A binder for this site on the DUF2513 domain-containing protein from Listeria had to cover a long, largely hydrophobic stretch of helices while accommodating the charged side chains along its edges.

Target sequence: MKINYDCIRDVLLSVRDQEEYGDLHSDFFTESLGDKYSFHELANAVSLILYEGLAVGDYPTGNMDGNYDYIIRFLTVSGDQFINSVKDDSVWSKAKEEVKNNPIQTLFSFAQIAVSFFR

Starting design, an 88-residue minibinder: SNLPTMSEKIIMNKLADIGEELEEGAAAYFKEDLAESKKTESEEAYQAKKAWYEEILRLLSLLITLFKNHADVDVVKNTLEQLIAALQ

This is the structural model for those sequences.
């Protein structure tokens, strides 16, 4: 199955948007995102998120209904930082406006922020 | 070889989109500033500024391509560092 990067992003955003601390089970994601993604795409996205260390939880395992059971318990520090970097936010909106008047400083700031995402 | 992780690929996709918008804005500013420089500055100053702007856009265009292709992380970092150095 090909990696669905939109699915991964949407799963992480769903976890981040929860106001209460608590385990999110497979049924939560199927209910909230099942109109956009298949249960196979959701299970694959969660497997990759857990493997990359963006969240803590239990890997998908097959169940008696032919679906997958999995859990996301919480985002790691890396997962939270990743969501901040991919979220549409005011930092990037401001850069898009500022480049029109001060491209040298805007591009400098962009490059410095960008390099910080790679080890 | 230092191939990007899944999370790094997602970040590269985002940075490519942002980079394209910044490239468009910077290129527009540079074009206008060079037109003014040609009227008001020495030929020497104009040519130096033009060469500088062309190098910035070359590095930015290369970087956007590297992001889109999920290039080796060391190549991406090196290109980012060259862009930073060019911008001081």
């Amino acid at each position: 199955m090909k990696i669905n990067y939109d699915c991964i992003r949407d799963v992480l955003l769903s976890v981040r948007d929860q106001e209460e601390y608590g385990d999110l089970h497979s049924d939560f994601f199927t209910e909230s995102l099942g109109d956009k993604y298949s249960f196979h795409e959701l299970a694959n996205a969660v497997s990759l998120i857990l493997y990359e260390g963006l969240a803590v939880g239990d890997y998908p395992t097959g169940n008696m209904d032919g679906n997958y059971d999995y859990i996301i318990r919480f985002l790691t520090v890396s997962g939270d930082q990743f969501i901040n970097s991919v979220k549409d936010d005011s930092v990037w909106s401001k850069a898009k406006e500022e480049v029109k008047n001060n491209p040298i400083q805007t591009l400098f700031s962009f490059a410095q922020i960008a390099v910080s995402f790679f080890r | 070889s230092n191939l990007p992780t899944m999370s790094e690929k997602i970040i590269m996709n985002k940075l490519a989109d942002i980079g394209e918008e910044l490239e468009e804005g910077a290129a527009a500013y540079f074009k206008e500033d060079l037109a003014e420089s040609k009227k008001t500055e020495s030929e020497e100053a104009y040519q130096a500024k033009k060469a500088w702007y062309e190098e910035i856009l070359r590095l930015l265009s290369l970087l956007i391509t590297l992001f889109k292709n999920h290039a080796d992380v060391d190549v991406v970092k090196n290109t980012l560092e060259q862009l930073i150095a060019a911008l001081q």

All structures and binding outcomes described here were computed, and none was measured in an experiment.

In the starting model, binder helix 1 ran from target Y5 and F82, past W92 and F110, to P103 and I104. Helix 3 lay along target F108, A111 and F118, and helix 2 added contacts with target I104, L107 and F118. Each step made one or more mutations in the binder and was compared with the parent sequence, meaning the best design up to that point.

The first step, K77→Q, left predicted binding about the same. In helix 3, the lysine had rested against target F118 and R119 and hydrogen-bonded to the R119 backbone. Glutamine stayed against F118 and bonded to that residue's backbone instead, apparently an even trade. The mutation was not kept.

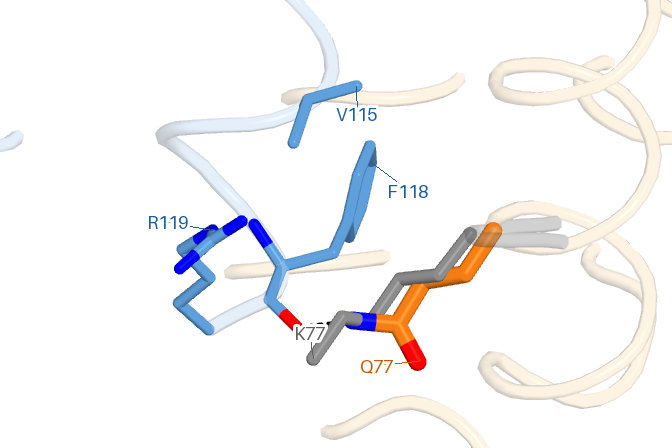
K77→Q, with the old side chain in gray, the new one in orange, and target V115, F118 and R119 in blue. Only one of the repeated predictions is pictured each time, with dashes for its possible hydrogen bonds; a bond that most other predictions lack is treated as absent in the text.

W52→R + L80→I also made no appreciable difference to the prediction. In helix 2, arginine only grazed target I104, which tryptophan had covered. In helix 3, isoleucine retained leucine's contacts with target A111, A114, V115 and F118, suggesting that this nonpolar patch accepted either shape. The parent sequence stayed as it was.

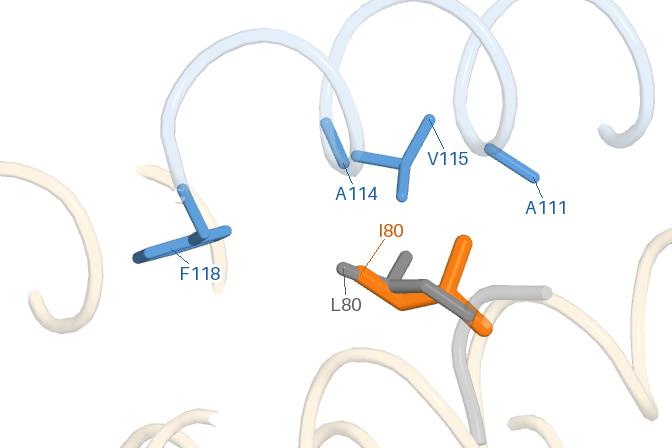
L80→I beside target A111, A114, V115 and F118.

With S7→F, the predicted outcome was neutral. Serine in helix 1 had touched target F82, and the larger ring reached target E52 and L54 as well. Covering more surface here brought no evident benefit, and serine was retained.

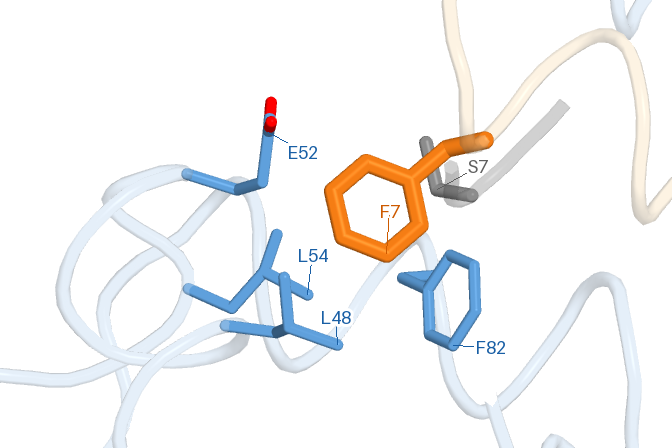
S7→F among target L48, E52, L54 and F82.

Y29→N produced neither a predicted gain nor a loss. The tyrosine, far along helix 1, had lain against target N101 and P103. Asparagine contacted target K100 and P103 and hydrogen-bonded to the K100 backbone, which may have compensated for the missing ring. It was not carried forward.

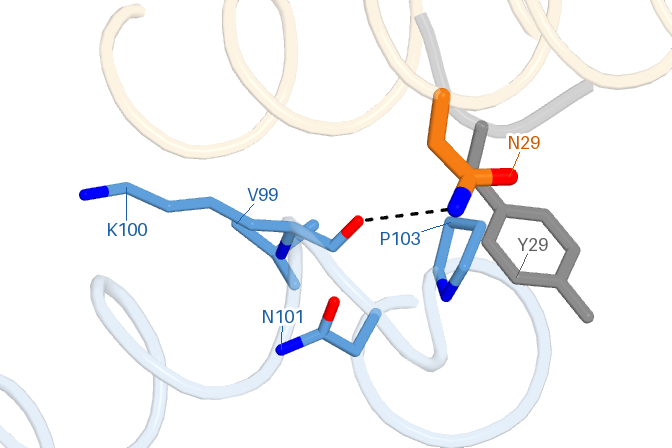
Y29→N near target V99, K100, N101 and P103.

L22→N + A26→V gave a predicted loss and was dropped. In the middle of helix 1, leucine had nestled among target A95, K96, V99, L107 and F110, whereas asparagine merely brushed K96 and V99. Valine made firmer contact with target P103 and L107 than alanine had. Elsewhere, contacts with target F82, V86 and F117 were lost, and binder K14 came close to the similarly charged target R9. A polar amide in a mostly hydrophobic patch was a plausible cause, although neither mutation was tested alone.

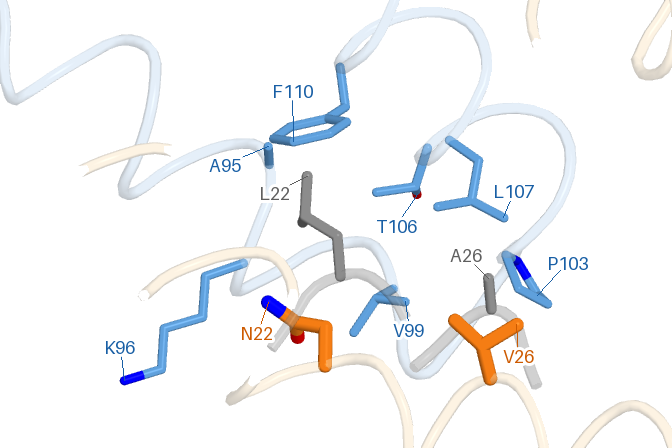
L22→N + A26→V with target A95, K96, V99, P103, L107 and F110.

N13→T + K14→F brought a predicted gain. On helix 1, asparagine had hardly reached target Y5, while threonine sat against Y5, D6 and R9. Lysine had touched target V86 and hydrogen-bonded to its backbone; phenylalanine gave up that bond and lay among target R9, L13, V86 and K87. Binder I11 also picked up target F118, and binder I18 reached target K87. Closer packing and the removal of a positive charge near R9 and K87 could both have helped. The pair entered the parent sequence together.

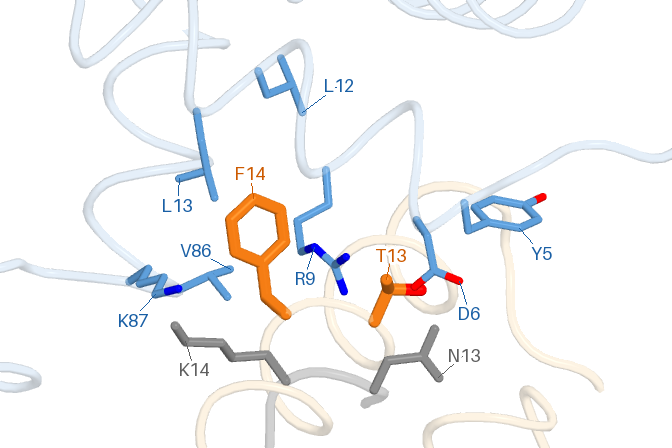
N13→T + K14→F with target Y5, D6, R9, L13, V86 and K87.

Y29→D + Q88→F resulted in a predicted loss. Aspartate kept tyrosine's contact with target P103 but not with N101. At the binder's C-terminus, glutamine had touched target F108, while phenylalanine found no stable partner. Binder T13 and I18 also lost target D6 and K87, respectively. Either mutation could have been responsible, and neither was kept.

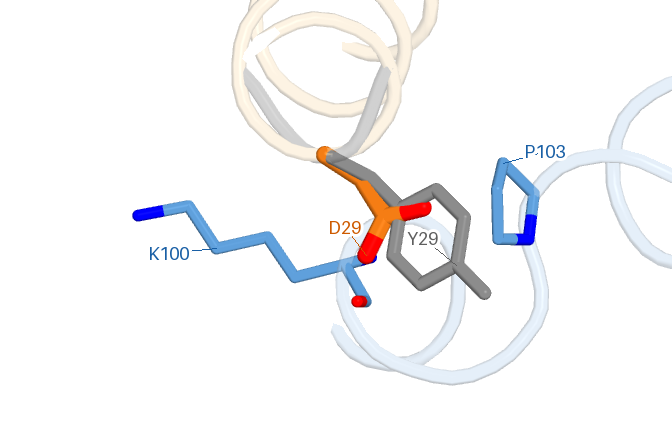
Y29→D near target K100 and P103, with the old binder laid onto the new pose.

After E21→D, predicted binding was essentially unchanged. Though shorter by a methylene group, aspartate preserved the contact and salt bridge from helix 1 to target K96, so either acid seemed able to reach the lysine. Binder I11 slipped off target F118 without evident cost. The parent sequence kept glutamate.

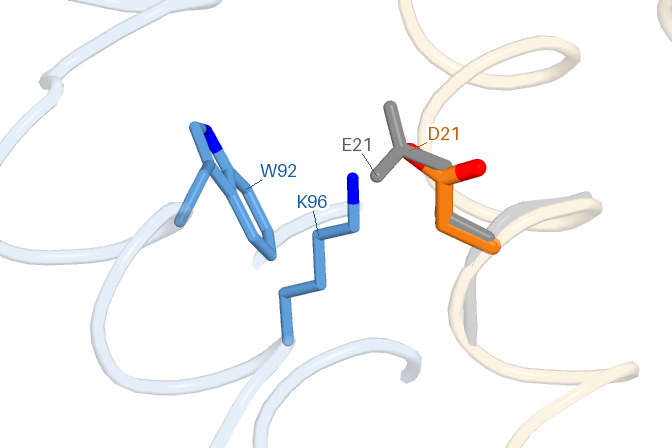
E21→D beside target W92 and K96.

K9→L + Y29→E led to a large predicted loss and was discarded. Leucine in helix 1 kept lysine's contact with target Y5 and added F82, while glutamate touched target P103 and I104 in place of N101 and P103. The whole binder adopted a different pose, so these local contacts could not by themselves explain the result. Both acids tried at binder position 29 had now accompanied losses, unlike neutral asparagine, but each had come with another mutation.

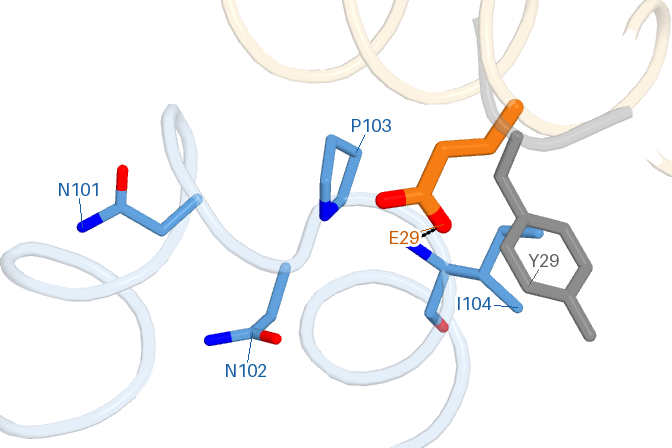
Y29→E near target N101, N102, P103 and I104, with the old binder superimposed on the new pose.

F14→Q came out level with the parent sequence in predicted binding. Glutamine only skimmed target R9, V86, D89 and W92, giving up the ring's closer fit against R9, L13, V86 and K87. Nearby contacts shifted: binder S7, I10 and L15 gained target F82, R9 and W92, respectively, while binder I11 lost F118 and T13 lost D6 and R9. The ring thus appeared dispensable, and the earlier gain may have owed more to threonine or to removing lysine. F14 stayed in place.

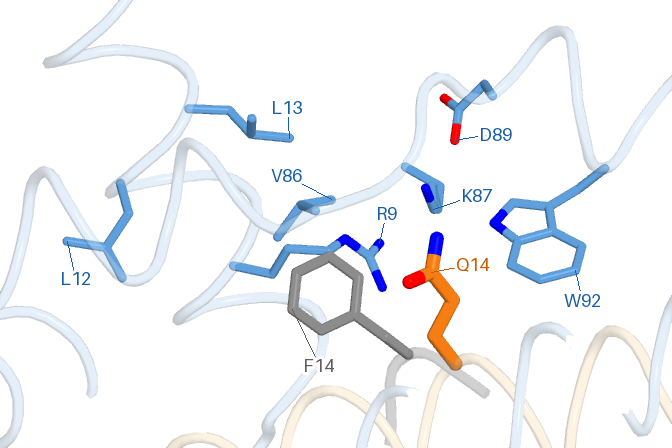
F14→Q among target R9, L13, V86, K87, D89 and W92.

A predicted loss followed I18→T + F30→V. Threonine still met target W92 and F110 but lost isoleucine's contact with K87. Farther along helix 1, phenylalanine had covered target P103 and I104, and valine made no lasting contact at all. Binder F14 gained target Y5 and W92, while binder K9, I11 and T13 each lost contact in places. Both mutations removed hydrophobic bulk facing nonpolar target residues, a likely cost that could not be divided between them. Both were set aside.

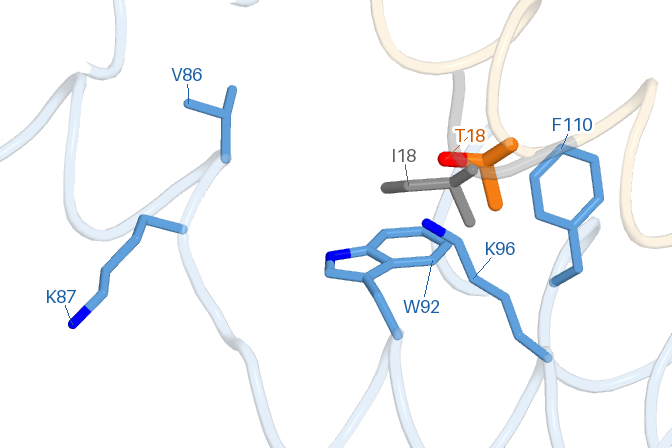
I18→T with target V86, K87, W92, K96 and F110.

N2→Q + L15→I had little predicted effect and was not adopted. Binder position 2, in a loop, remained at the fringe of target R119. In helix 1, leucine had contacted target A114, F117 and F118, while isoleucine held only F118. The full set of leucine's contacts seemed unnecessary, at least with an equally large hydrophobic replacement.

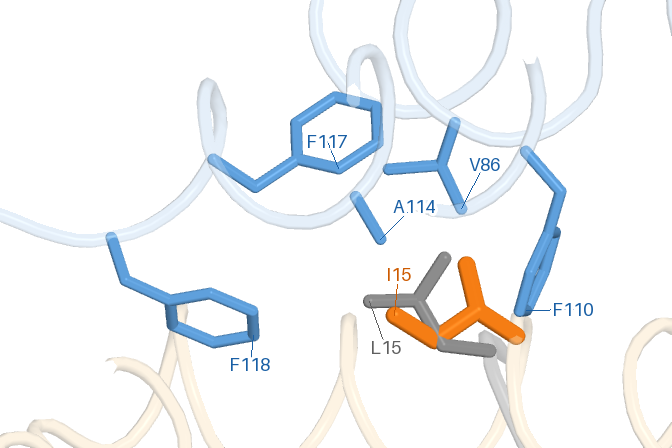
L15→I beside target F110, A114, F117 and F118.

For I56→L + L87→E, the outcome was a predicted loss. In helix 2, isoleucine had only grazed target I104 and L107, and leucine settled against L107 and F108. Near the end of helix 3, however, L87 had spanned target I104, L107 and F108, and glutamate retained only F108. Other contacts were both gained and lost across the interface. The cost of stripping water from a carboxylate at this hydrophobic patch was a reasonable, though unisolated, explanation. The parent sequence was retained.

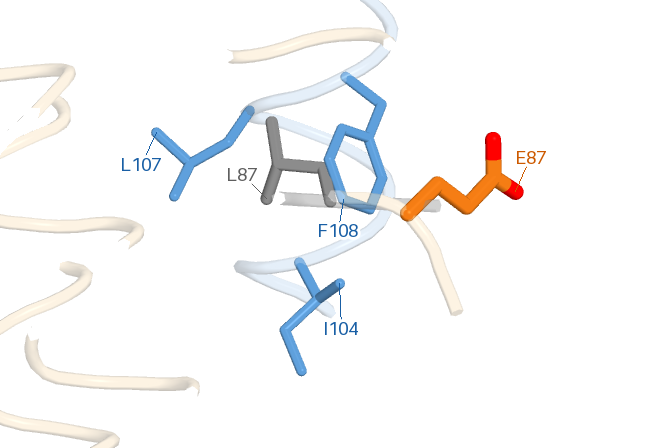
L87→E with target I104, L107 and F108.

T13→F + F14→M registered a predicted loss and was not kept. Phenylalanine touched only target Y5, where threonine had also met D6 and R9. Methionine retained target R9 and V86 but not L13 or K87. The contacts of binder I11 with target F118 and binder I18 with target K87 disappeared too. Because glutamine had been tolerated at position 14, the bulky ring at 13 was the likelier cause, though methionine could not be excluded.

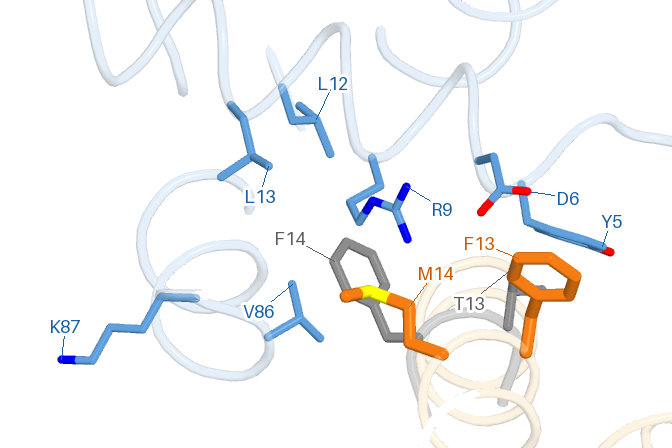
T13→F + F14→M among target Y5, D6, R9, L13, V86 and K87.

M6→I + W52→Y yielded a predicted gain. Early in helix 1, methionine had rested on target L48 and E52, whereas isoleucine made only glancing contact with those residues and Y5. In helix 2, tyrosine lay against target I104 as tryptophan had. These contacts did not explain the gain or show which mutation supplied it. Both were carried forward.

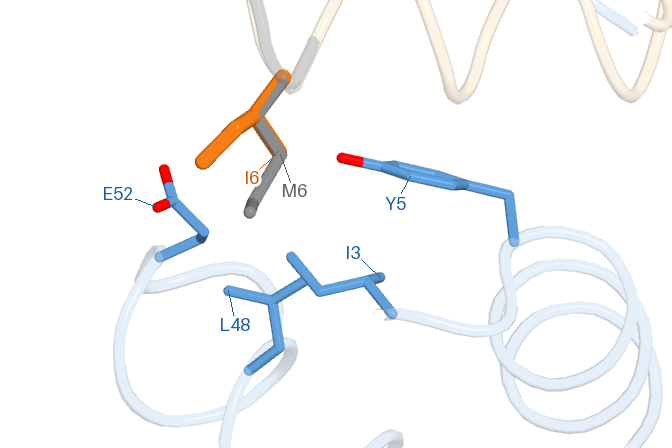
M6→I near target I3, Y5, L48 and E52.

S7→R produced a predicted gain. In this parent sequence, serine had scarcely reached target F82. Arginine lay against that ring, formed a salt bridge with target E52, and hydrogen-bonded to the E52 backbone and to target S78. Binder I6 also closed in on E52. Arginine probably suited this mixed surface because its hydrocarbon stem could cover the ring while its charged tip engaged the polar groups, something the phenylalanine tried earlier could not do. R7 joined the parent sequence.

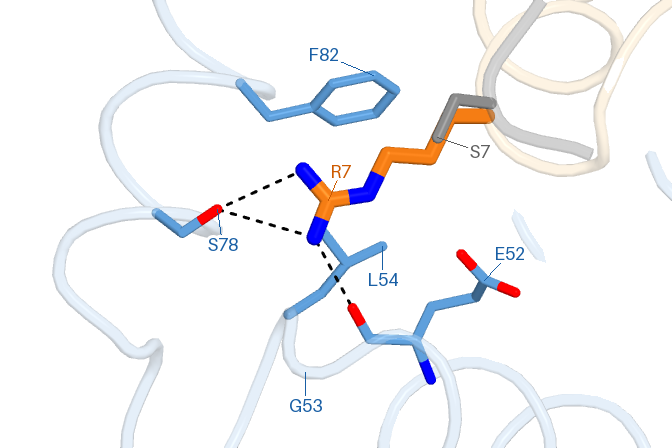
S7→R with target E52, G53, L54, S78 and F82.

T13→S + L15→A gave a predicted loss and was rejected. Threonine had contacted target Y5 and R9; serine stayed against Y5 and hydrogen-bonded to its backbone and to target D6 and R9. Alanine touched target W92 but surrendered leucine's contacts with A114, F117 and F118. Binder D17 also lost its salt bridge to target R9, and binder I11 and F14 lost target V86 and K87, respectively. The new hydrogen bonds apparently did not offset these changes. Since isoleucine had been tolerated at 15 despite reduced contact, side-chain volume may have mattered more than any particular partner.

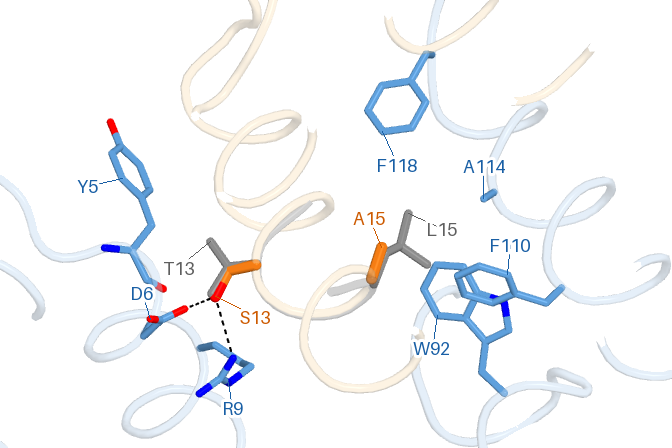
T13→S + L15→A with target Y5, D6, R9, W92, A114 and F118.

The best design overall carried M6→I + S7→R + N13→T + K14→F + W52→Y. It showed a large predicted gain over the start, and its interface was modelled with confidence.

Final sequence: SNLPTIREKIIMTFLADIGEELEEGAAAYFKEDLAESKKTESEEAYQAKKAYYEEILRLLSLLITLFKNHADVDVVKNTLEQLIAALQ

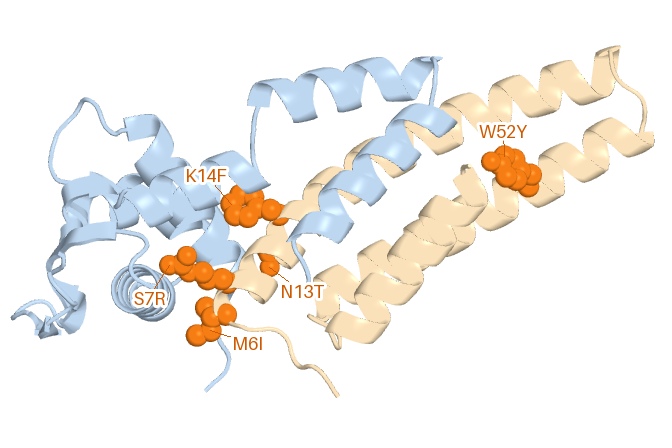
The whole final complex, with the target in pale blue, the binder in pale orange, and side chains that differ from the start as orange spheres.

The predictions favored a continuous hydrophobic face with complementary charges at its edges. On helix 1, binder I10, I11, M12 and L15 covered the region around target F82, F117 and F118, while I18 and L22 met target W92, V99 and F110, and F30 covered target P103 and I104. On helix 3, binder L80, I84 and L87 followed the target surface from F118 back to I104. Substantial nonpolar side chains appeared to suit these positions, with isoleucine tolerated at 15 and 80, although several were never varied.

At the edges, the clearest predicted preference was for arginine at binder position 7, facing target E52, S78 and F82. Either acid at 21 paired with target K96, and binder D17 paired with target R9. Threonine at 13 was favored alongside an uncharged residue at 14, where phenylalanine and glutamine fared alike. I6 and Y52 were favored as a pair, for reasons the contacts left open.

The predictions argued against polar or charged replacements at binder positions 18, 22 and 87, smaller side chains at 15 and 30, a bulky ring at 13, and acids at 29. Each of those cautions came from paired mutations and so remained an inference. Taken together, the models favored adding polar interactions where the target offered partners for them, provided the hydrophobic face stayed intact.